Target, dephospho-CoA kinase: MARADGQRADRGEQAPPFVGLTGGLGAGKTTALALLRELGAATLSSDEVVHELLEQPEVVAEIAERFGERVLADGRVDRGRLAETVFADPEARRALEQILWPRVGAEVAAWRARAAAQQPPPRALVVEVPLLFEAGMEGAFDATIAVVADDSVRSERLVGRDQRALAERDRRQLPQHEKAARATFTVRNDGTIEQLRAQLSAVLATIAPCKARR

Starting minibinder, 67 residues: MSKFLKEILIFGRIYLLIFLLFIKPDNIGKIKLKPSEKAYKNYSKEEKKLFKEFVEQFEKIKKEKKK

Modelled complex:
Amino acid sequence: MARADGQRADRGEQAPPFVGLTGGLGAGKTTALALLRELGAATLSSDEVVHELLEQPEVVAEIAERFGERVLADGRVDRGRLAETVFADPEARRALEQILWPRVGAEVAAWRARAAAQQPPPRALVVEVPLLFEAGMEGAFDATIAVVADDSVRSERLVGRDQRALAERDRRQLPQHEKAARATFTVRNDGTIEQLRAQLSAVLATIAPCKARR
Amino acid sequence: MSKFLKEILIFGRIYLLIFLLFIKPDNIGKIKLKPSEKAYKNYSKEEKKLFKEFVEQFEKIKKEKKK
Repeated sequence: MARADGQRADRGEQAPPFVGLTGGLGAGKTTALALLRELGAATLSSDEVVHELLEQPEVVAEIAERFGERVLADGRVDRGRLAETVFADPEARRALEQILWPRVGAEVAAWRARAAAQQPPPRALVVEVPLLFEAGMEGAFDATIAVVADDSVRSERLVGRDQRALAERDRRQLPQHEKAARATFTVRNDGTIEQLRAQLSAVLATIAPCKARR
Repeated sequence: MSKFLKEILIFGRIYLLIFLLFIKPDNIGKIKLKPSEKAYKNYSKEEKKLFKEFVEQFEKIKKEKKK
């Protein structure tokens, strides 16, 4: 029993790969994460974690008390207003961090517990990170995925948005071809959802070949 | 405006915590937080200051994680 534990030492020694995912505006990161989850990955979006925390009533109350109602829109925390309010004030930034940091830790720990209990075990742990390559974080992952799409496709997905503001955001990021060159894998979201799914399936098969038996 | 970058830099410390909870010990020393030269030249003075704070906090947490 000890040498052939029920979960076996071999399973513990082959923990799922830790994978970073990123992409430019309009590339389809949310769709890619959903498909990876359907394909058996456990996924986490950094933006979604922050968003979910900012929806909690106790967090909203603490933020409103510290920063005033000006950071709220319709009784909910507005991330843009909050960021502008604390941008130039180190004391305010520290206060916001003290509110959020412990709760982020708890949320990630809960996510890890759910992923560890998953049956069958996840094929990979995939975390979406804004500005992954811009900040030089790729070394933290076993592999990275860049989601890219042609400029025309990205433009269609962003129709109805302030194009001047989006162009300025895009200039503050690495071009897609540089992300693709630095990423372990590149997937193109220029076609159907099934074409994207096939690429992501192939990536998972490459990253976690032992999980193909499941 | 650079509201997008401000949001990322402000909440980036939270993203850092998420990373550090998943980083294998062997990988932590390999990470250098440096914007690309192309992106960095477009940062305002205030944005560069925020990034320096972010890098300093990351290095502190790296030291704490290594113990």

The binder's long first helix lies along a groove running from the target's Phe87, past Val50 and Val104, to Phe18 and Trp111. Its loops and later helices reach the target's surface around Glu134 to Ala140 and Arg172. All structures and outcomes here come from computation, and no affinity has been measured. Each round mutates the incumbent, the best design so far.

Q: What happens when I8L in the first helix, P35R in a loop and E46D in the last helix come together?

A: They are expected to hurt, and we keep the starting design. Binder Ile8 rests on target Leu131, Pro35 grazes target Glu134, and Glu46 meets target Phe87. The variant has no reliable pose, so we cannot tell which change matters.

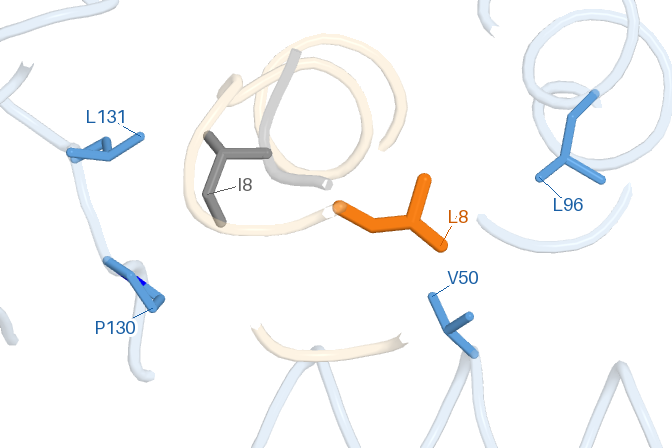
I8L near target Val50, Leu96, Pro130 and Leu131, with the old side chain gray, the new one orange and target residues blue. The close-ups each come from a single predicted structure, whose polar contacts are dashed; some don't hold up in repeat predictions, and the text doesn't count them.

Q: What about I10V and F19I in the first helix, with S36N in a loop?

A: This trio comes out ahead in the prediction and becomes the incumbent. Binder Val10 keeps target Ala83, Val86 and Phe87 but leaves Arg93. Binder Ile19 keeps target Val129 and Phe141 but leaves Met137. Binder Asn36 retains the backbone hydrogen bond to target Glu134 and now also packs against it. Smaller hydrophobic residues may fit the groove more easily, but no single mutation can take the credit.

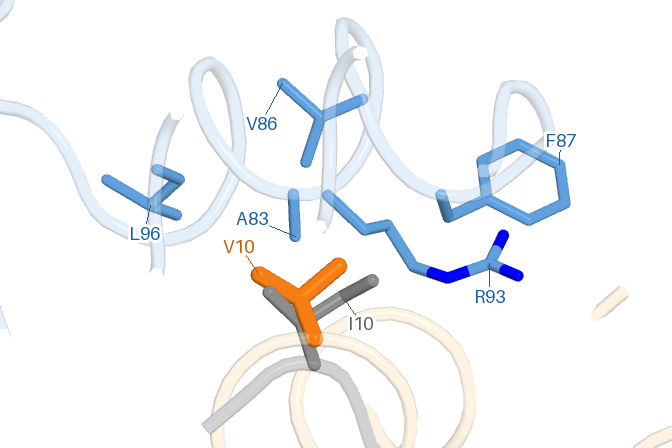
I10V among target Ala83, Val86, Phe87 and Arg93.

Q: How does E47Q, in the last helix, fare alone?

A: It underperforms in silico by a wide margin. The incumbent's Glu47 forms a salt bridge with target Arg172. Glutamine is similar in size but neutral, and the variant cannot be placed confidently, suggesting that the charge pair helps anchor the binder.

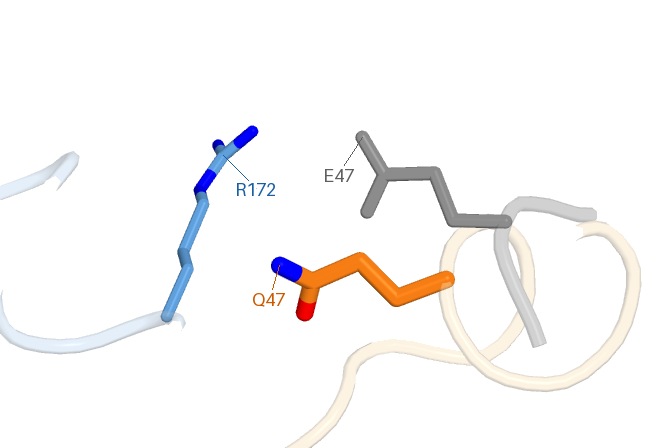
E47Q beside target Arg172.

Q: And Y15H in the first helix, together with E47D?

A: The pair falls far behind in the prediction, with no dependable pose. The incumbent's Tyr15 lies against target Val50 and Pro130 and hydrogen-bonds to Asp47 and Arg79. Histidine is smaller and more polar, while the binder's new aspartate may be too short to reach target Arg172. Either could be responsible.

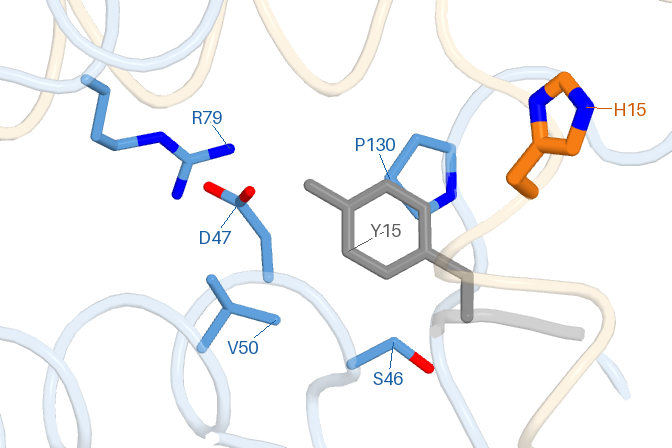
Y15H, laid onto the earlier design's pose, near target Ser46, Asp47, Val50, Arg79 and Pro130.

Q: What do L17K and F22L do late in the first helix?

A: They are expected to help, and both carry forward. Binder Lys17 lies against target Trp101 as leucine did, something its long aliphatic stem allows. Binder Leu22 keeps target Phe18 and Trp111, trading Leu44 and Val127 for Val108 and Arg112. Binder Lys24 also gains a salt bridge to target Asp142. The helix may be better seated, though we cannot separate the mutations.

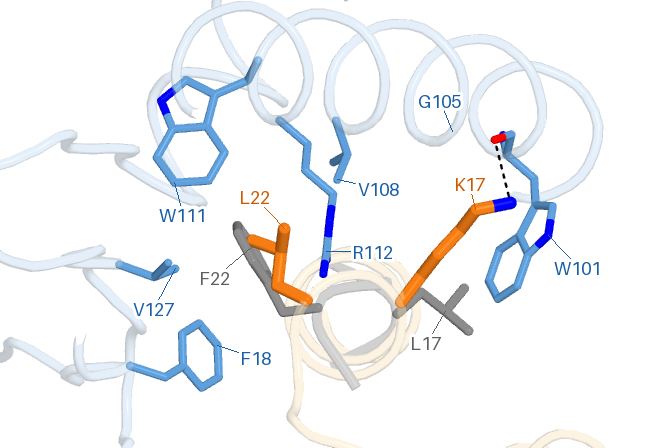
F22L and L17K near target Phe18, Trp101, Val108, Trp111 and Arg112.

Q: Does V55L, in the last helix, change anything?

A: It ties in silico, so the incumbent stays. Binder Val55 has no lasting contact, whereas the longer leucine reaches target Ala135. Meanwhile binder Glu7 loses target Gly80, perhaps offsetting the gain.

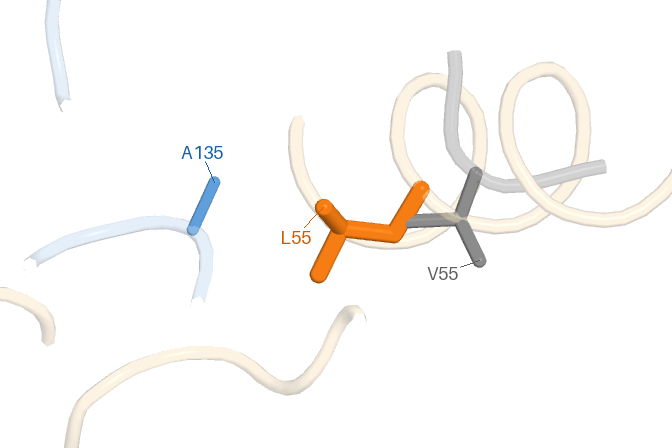
V55L beside target Ala135.

Q: What follows from K6N, early in the first helix?

A: The prediction is about level, and the mutation is not kept. Binder Asn6 still touches target Phe87 but lacks lysine's salt bridge to Glu84. That charge pair appears dispensable.

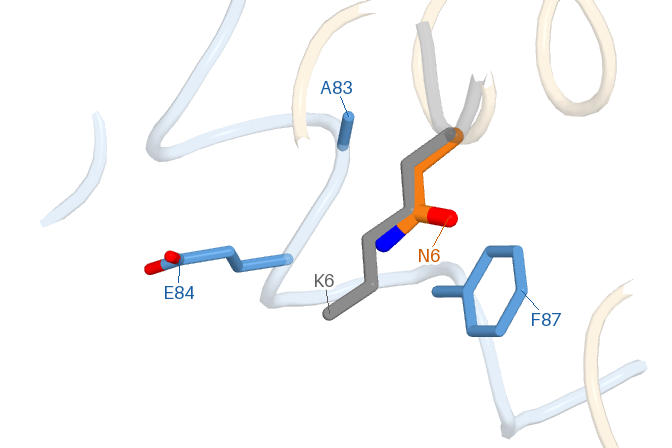
K6N near target Ala83, Glu84 and Phe87.

Q: How about I18F with L22K, both in the first helix?

A: These are expected to hurt badly. The incumbent's Ile18 sits against target Ser46, Val104 and Val108, and its Leu22 fills the largely hydrophobic pocket by target Phe18 and Trp111. No convincing pose emerges. A bulky ring could crowd the first site, a charge could be costly to bury in the second, or both.

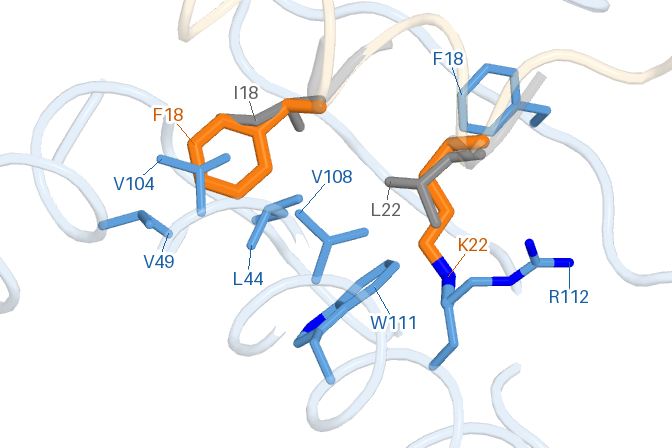
I18F and L22K among target Phe18, Leu44, Val104, Val108 and Trp111.

Q: What does the loop mutation K34I do?

A: It runs even with the incumbent in the prediction and is set aside. Lysine and isoleucine both merely brush target Glu134, Ala135 and Gly136, so a hydrophobic side chain probably finds little to bury against.

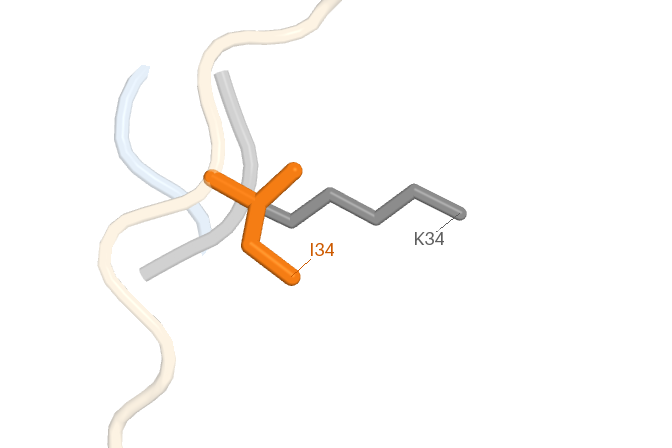
K34I, with no target residue close enough to be drawn.

Q: What if V10Y in the first helix joins E47W in the last?

A: The variant underperforms in silico. Binder Tyr10 loses valine's hold on target Ala83, Val86 and Phe87, and binder Trp47 cannot form the salt bridge to target Arg172. Neither large ring finds a stable partner, and either loss could explain the result.

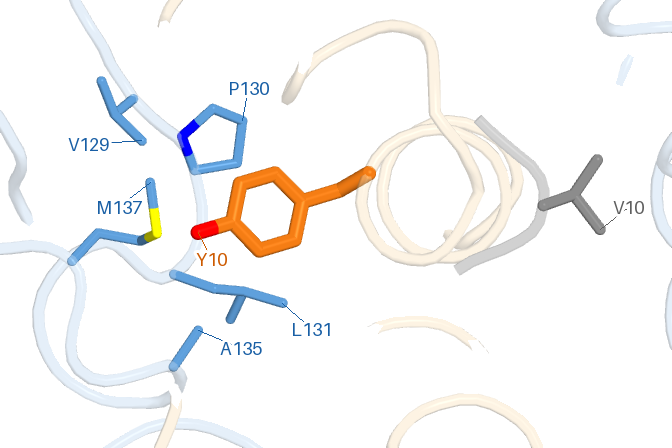
V10Y, with the old binder laid onto the new pose, near target Val129, Pro130, Leu131, Ala135 and Met137.

Q: How does I31M, in a loop, compare?

A: No real change is predicted, and the incumbent stands. Binder Met31 keeps isoleucine's contact with target Ala140 and adds Met137. This patch seems to accept either hydrophobic residue.

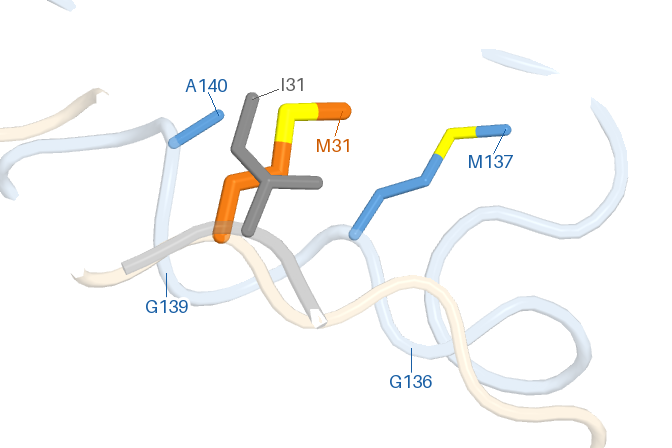
I31M near target Gly136, Met137, Gly139 and Ala140.

Q: What comes of F4Y in the first helix, N36I in a loop and F51Y in the last helix?

A: Together they come out behind in the prediction. Binder Tyr4 touches target Leu25 in place of Leu131, Arg169 and Gln173. Binder Ile36 packs against target Phe133, Leu174 and Arg182 but loses the backbone hydrogen bond to Glu134. Binder Tyr51 adds a hydrogen bond to the backbone of target Ala135. The losses may outweigh the gains, though no mutation is isolated.

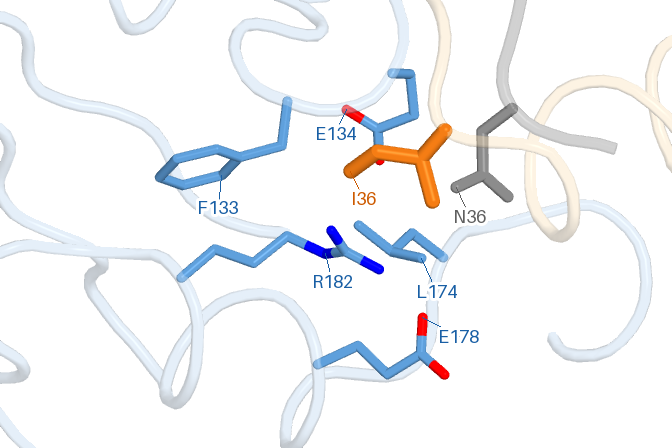
N36I among target Phe133, Glu134, Leu174, Glu178 and Arg182.

Q: And Y15F in the first helix, with I61V in the last?

A: They roughly match the incumbent in silico and are not adopted. Binder Phe15 keeps target Ser46, Val50 and Pro130 but, lacking a hydroxyl, drops the hydrogen bonds to Asp47 and Arg79. Binder Val61 gains a contact with target Trp101. Unless that compensates, ring packing seems to matter more than the hydroxyl.

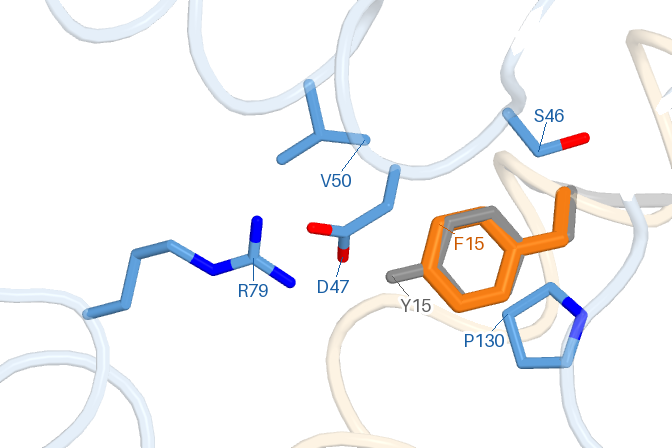
Y15F near target Ser46, Asp47, Val50, Arg79 and Pro130.

Q: What does L5F do near the start of the first helix?

A: It outperforms the incumbent in silico and replaces it. Binder Leu5 only skims target Leu131 and Arg172, whereas Phe5 packs against Arg172. An aromatic face suits arginine's flat, charged group, a plausible source of the gain. Farther off, binder Leu22 regains target Val127, while binder Glu7 loses target Arg79 and Gly80.

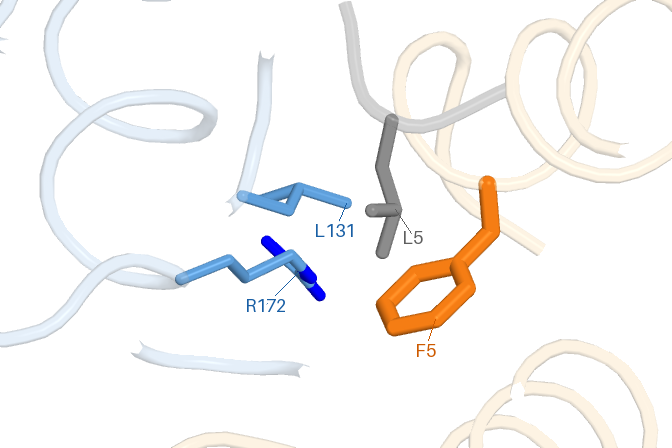
L5F beside target Leu131 and Arg172.

Q: What about K3E in the first helix with L50E in the last?

A: The pair is expected to hurt. Binder Lys3 hardly touches target Gly80, but Glu3 sits near the like charge of target Glu84. Binder position 50 has no persistent contact before or after. Repulsion may contribute, but the mutations are not separated.

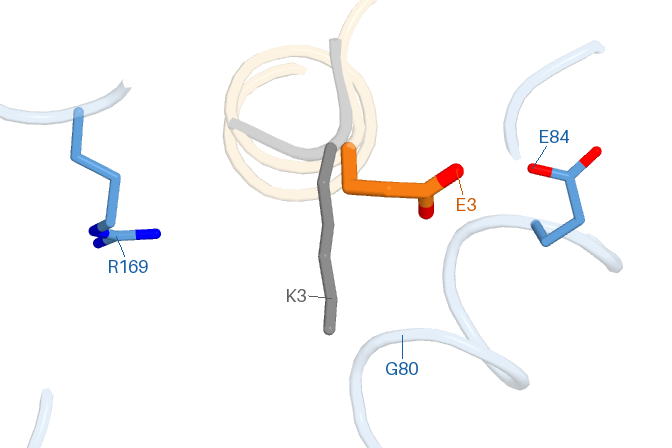
K3E near target Gly80, Glu84 and Arg169.

Q: How does D26E, in the binder's second helix, fare?

A: It comes out behind in the prediction. Neither acid holds a target contact. Elsewhere, binder Leu22 loses target Val127 and binder Ile31 loses target Gly139, while binder Glu7 regains target Arg79 and Gly80. The contacts offer no clear explanation.

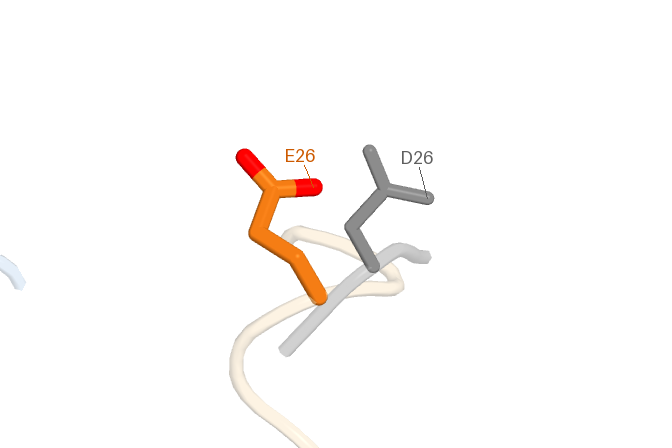
D26E, with no target residue close enough to be drawn.

Q: And K3E combined with D26E?

A: This variant also underperforms in silico. Neither glutamate settles against the target, binder Phe4 loses target Leu131 and Arg172, and binder Lys17 loses a salt bridge to target Glu97. The repulsion from target Glu84 does not recur, and D26E alone is already unfavorable, so the role of K3E remains uncertain.

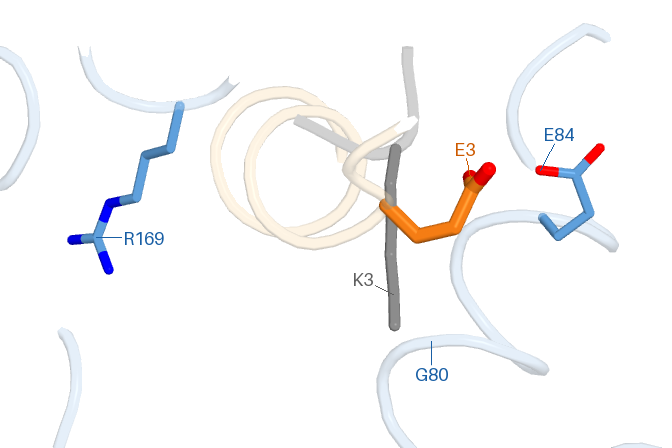
K3E near target Gly80, Glu84 and Arg169.

Q: What happens with F5Q in the first helix and K38L in the third?

A: They are expected to hurt considerably. Binder Gln5 still touches target Arg172, even hydrogen-bonding to it, but has no aromatic face. Binder Leu38 gives up lysine's salt bridge to target Glu178 and only grazes Pro175. Either loss, or both, could account for the drop.

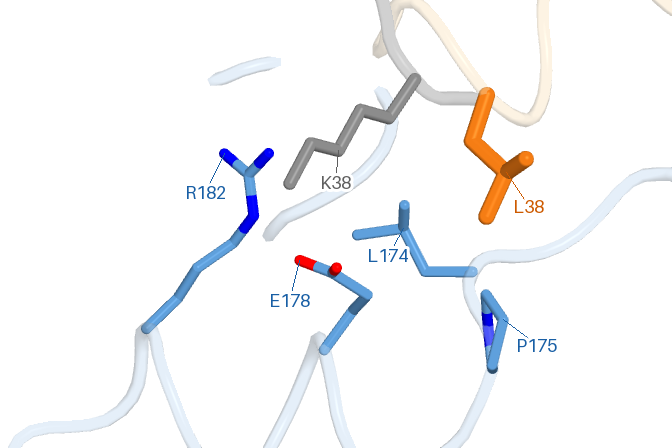
K38L near target Leu174, Pro175, Glu178 and Arg182.

The best design overall carries L5F, I10V, L17K, F19I, F22L and S36N. It comes out far ahead of the start in the prediction, with a confidently modelled interface.

Final sequence: MSKFFKEILVFGRIYLKIILLLIKPDNIGKIKLKPNEKAYKNYSKEEKKLFKEFVEQFEKIKKEKKK

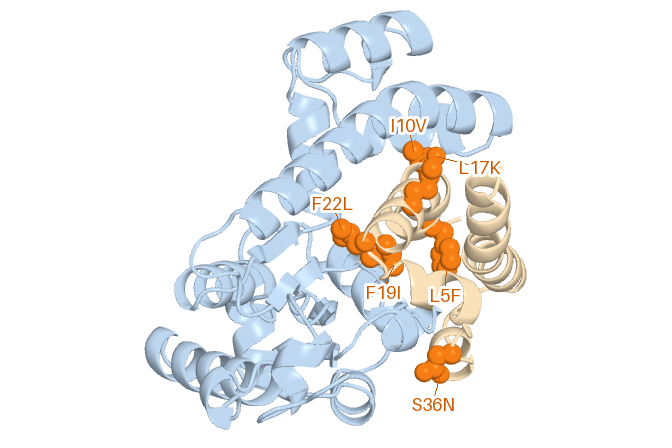
The final complex, with the target pale blue, the binder pale orange and side chains that differ from the start as orange spheres.

So what does this target want? The predictions favor a helix that lines the groove with hydrophobic side chains. The binder's Phe11 lies by target Val50 and Leu82, its Ile14 by target Leu100 and Val104, and its Tyr15 by target Pro130, where phenylalanine also seems acceptable. Medium or small aliphatic residues suit binder positions 10, 18, 19 and 22, although that evidence comes from combined mutations.

Around target Arg172, the predictions favor phenylalanine at binder position 5 and glutamate at 47, the preferences best supported by single mutations. They also favor keeping the binder's Phe4, its Asn36 with a backbone bond to target Glu134, and its Lys38 opposite target Glu178. Binder positions 6, 31, 34 and 55 tolerate the substitutions tried.

Avoid neutralizing binder Glu47 or lengthening binder Asp26. With less certainty, avoid large rings at binder positions 10 and 18, histidine at 15, a charge at 22 and an acid at 3.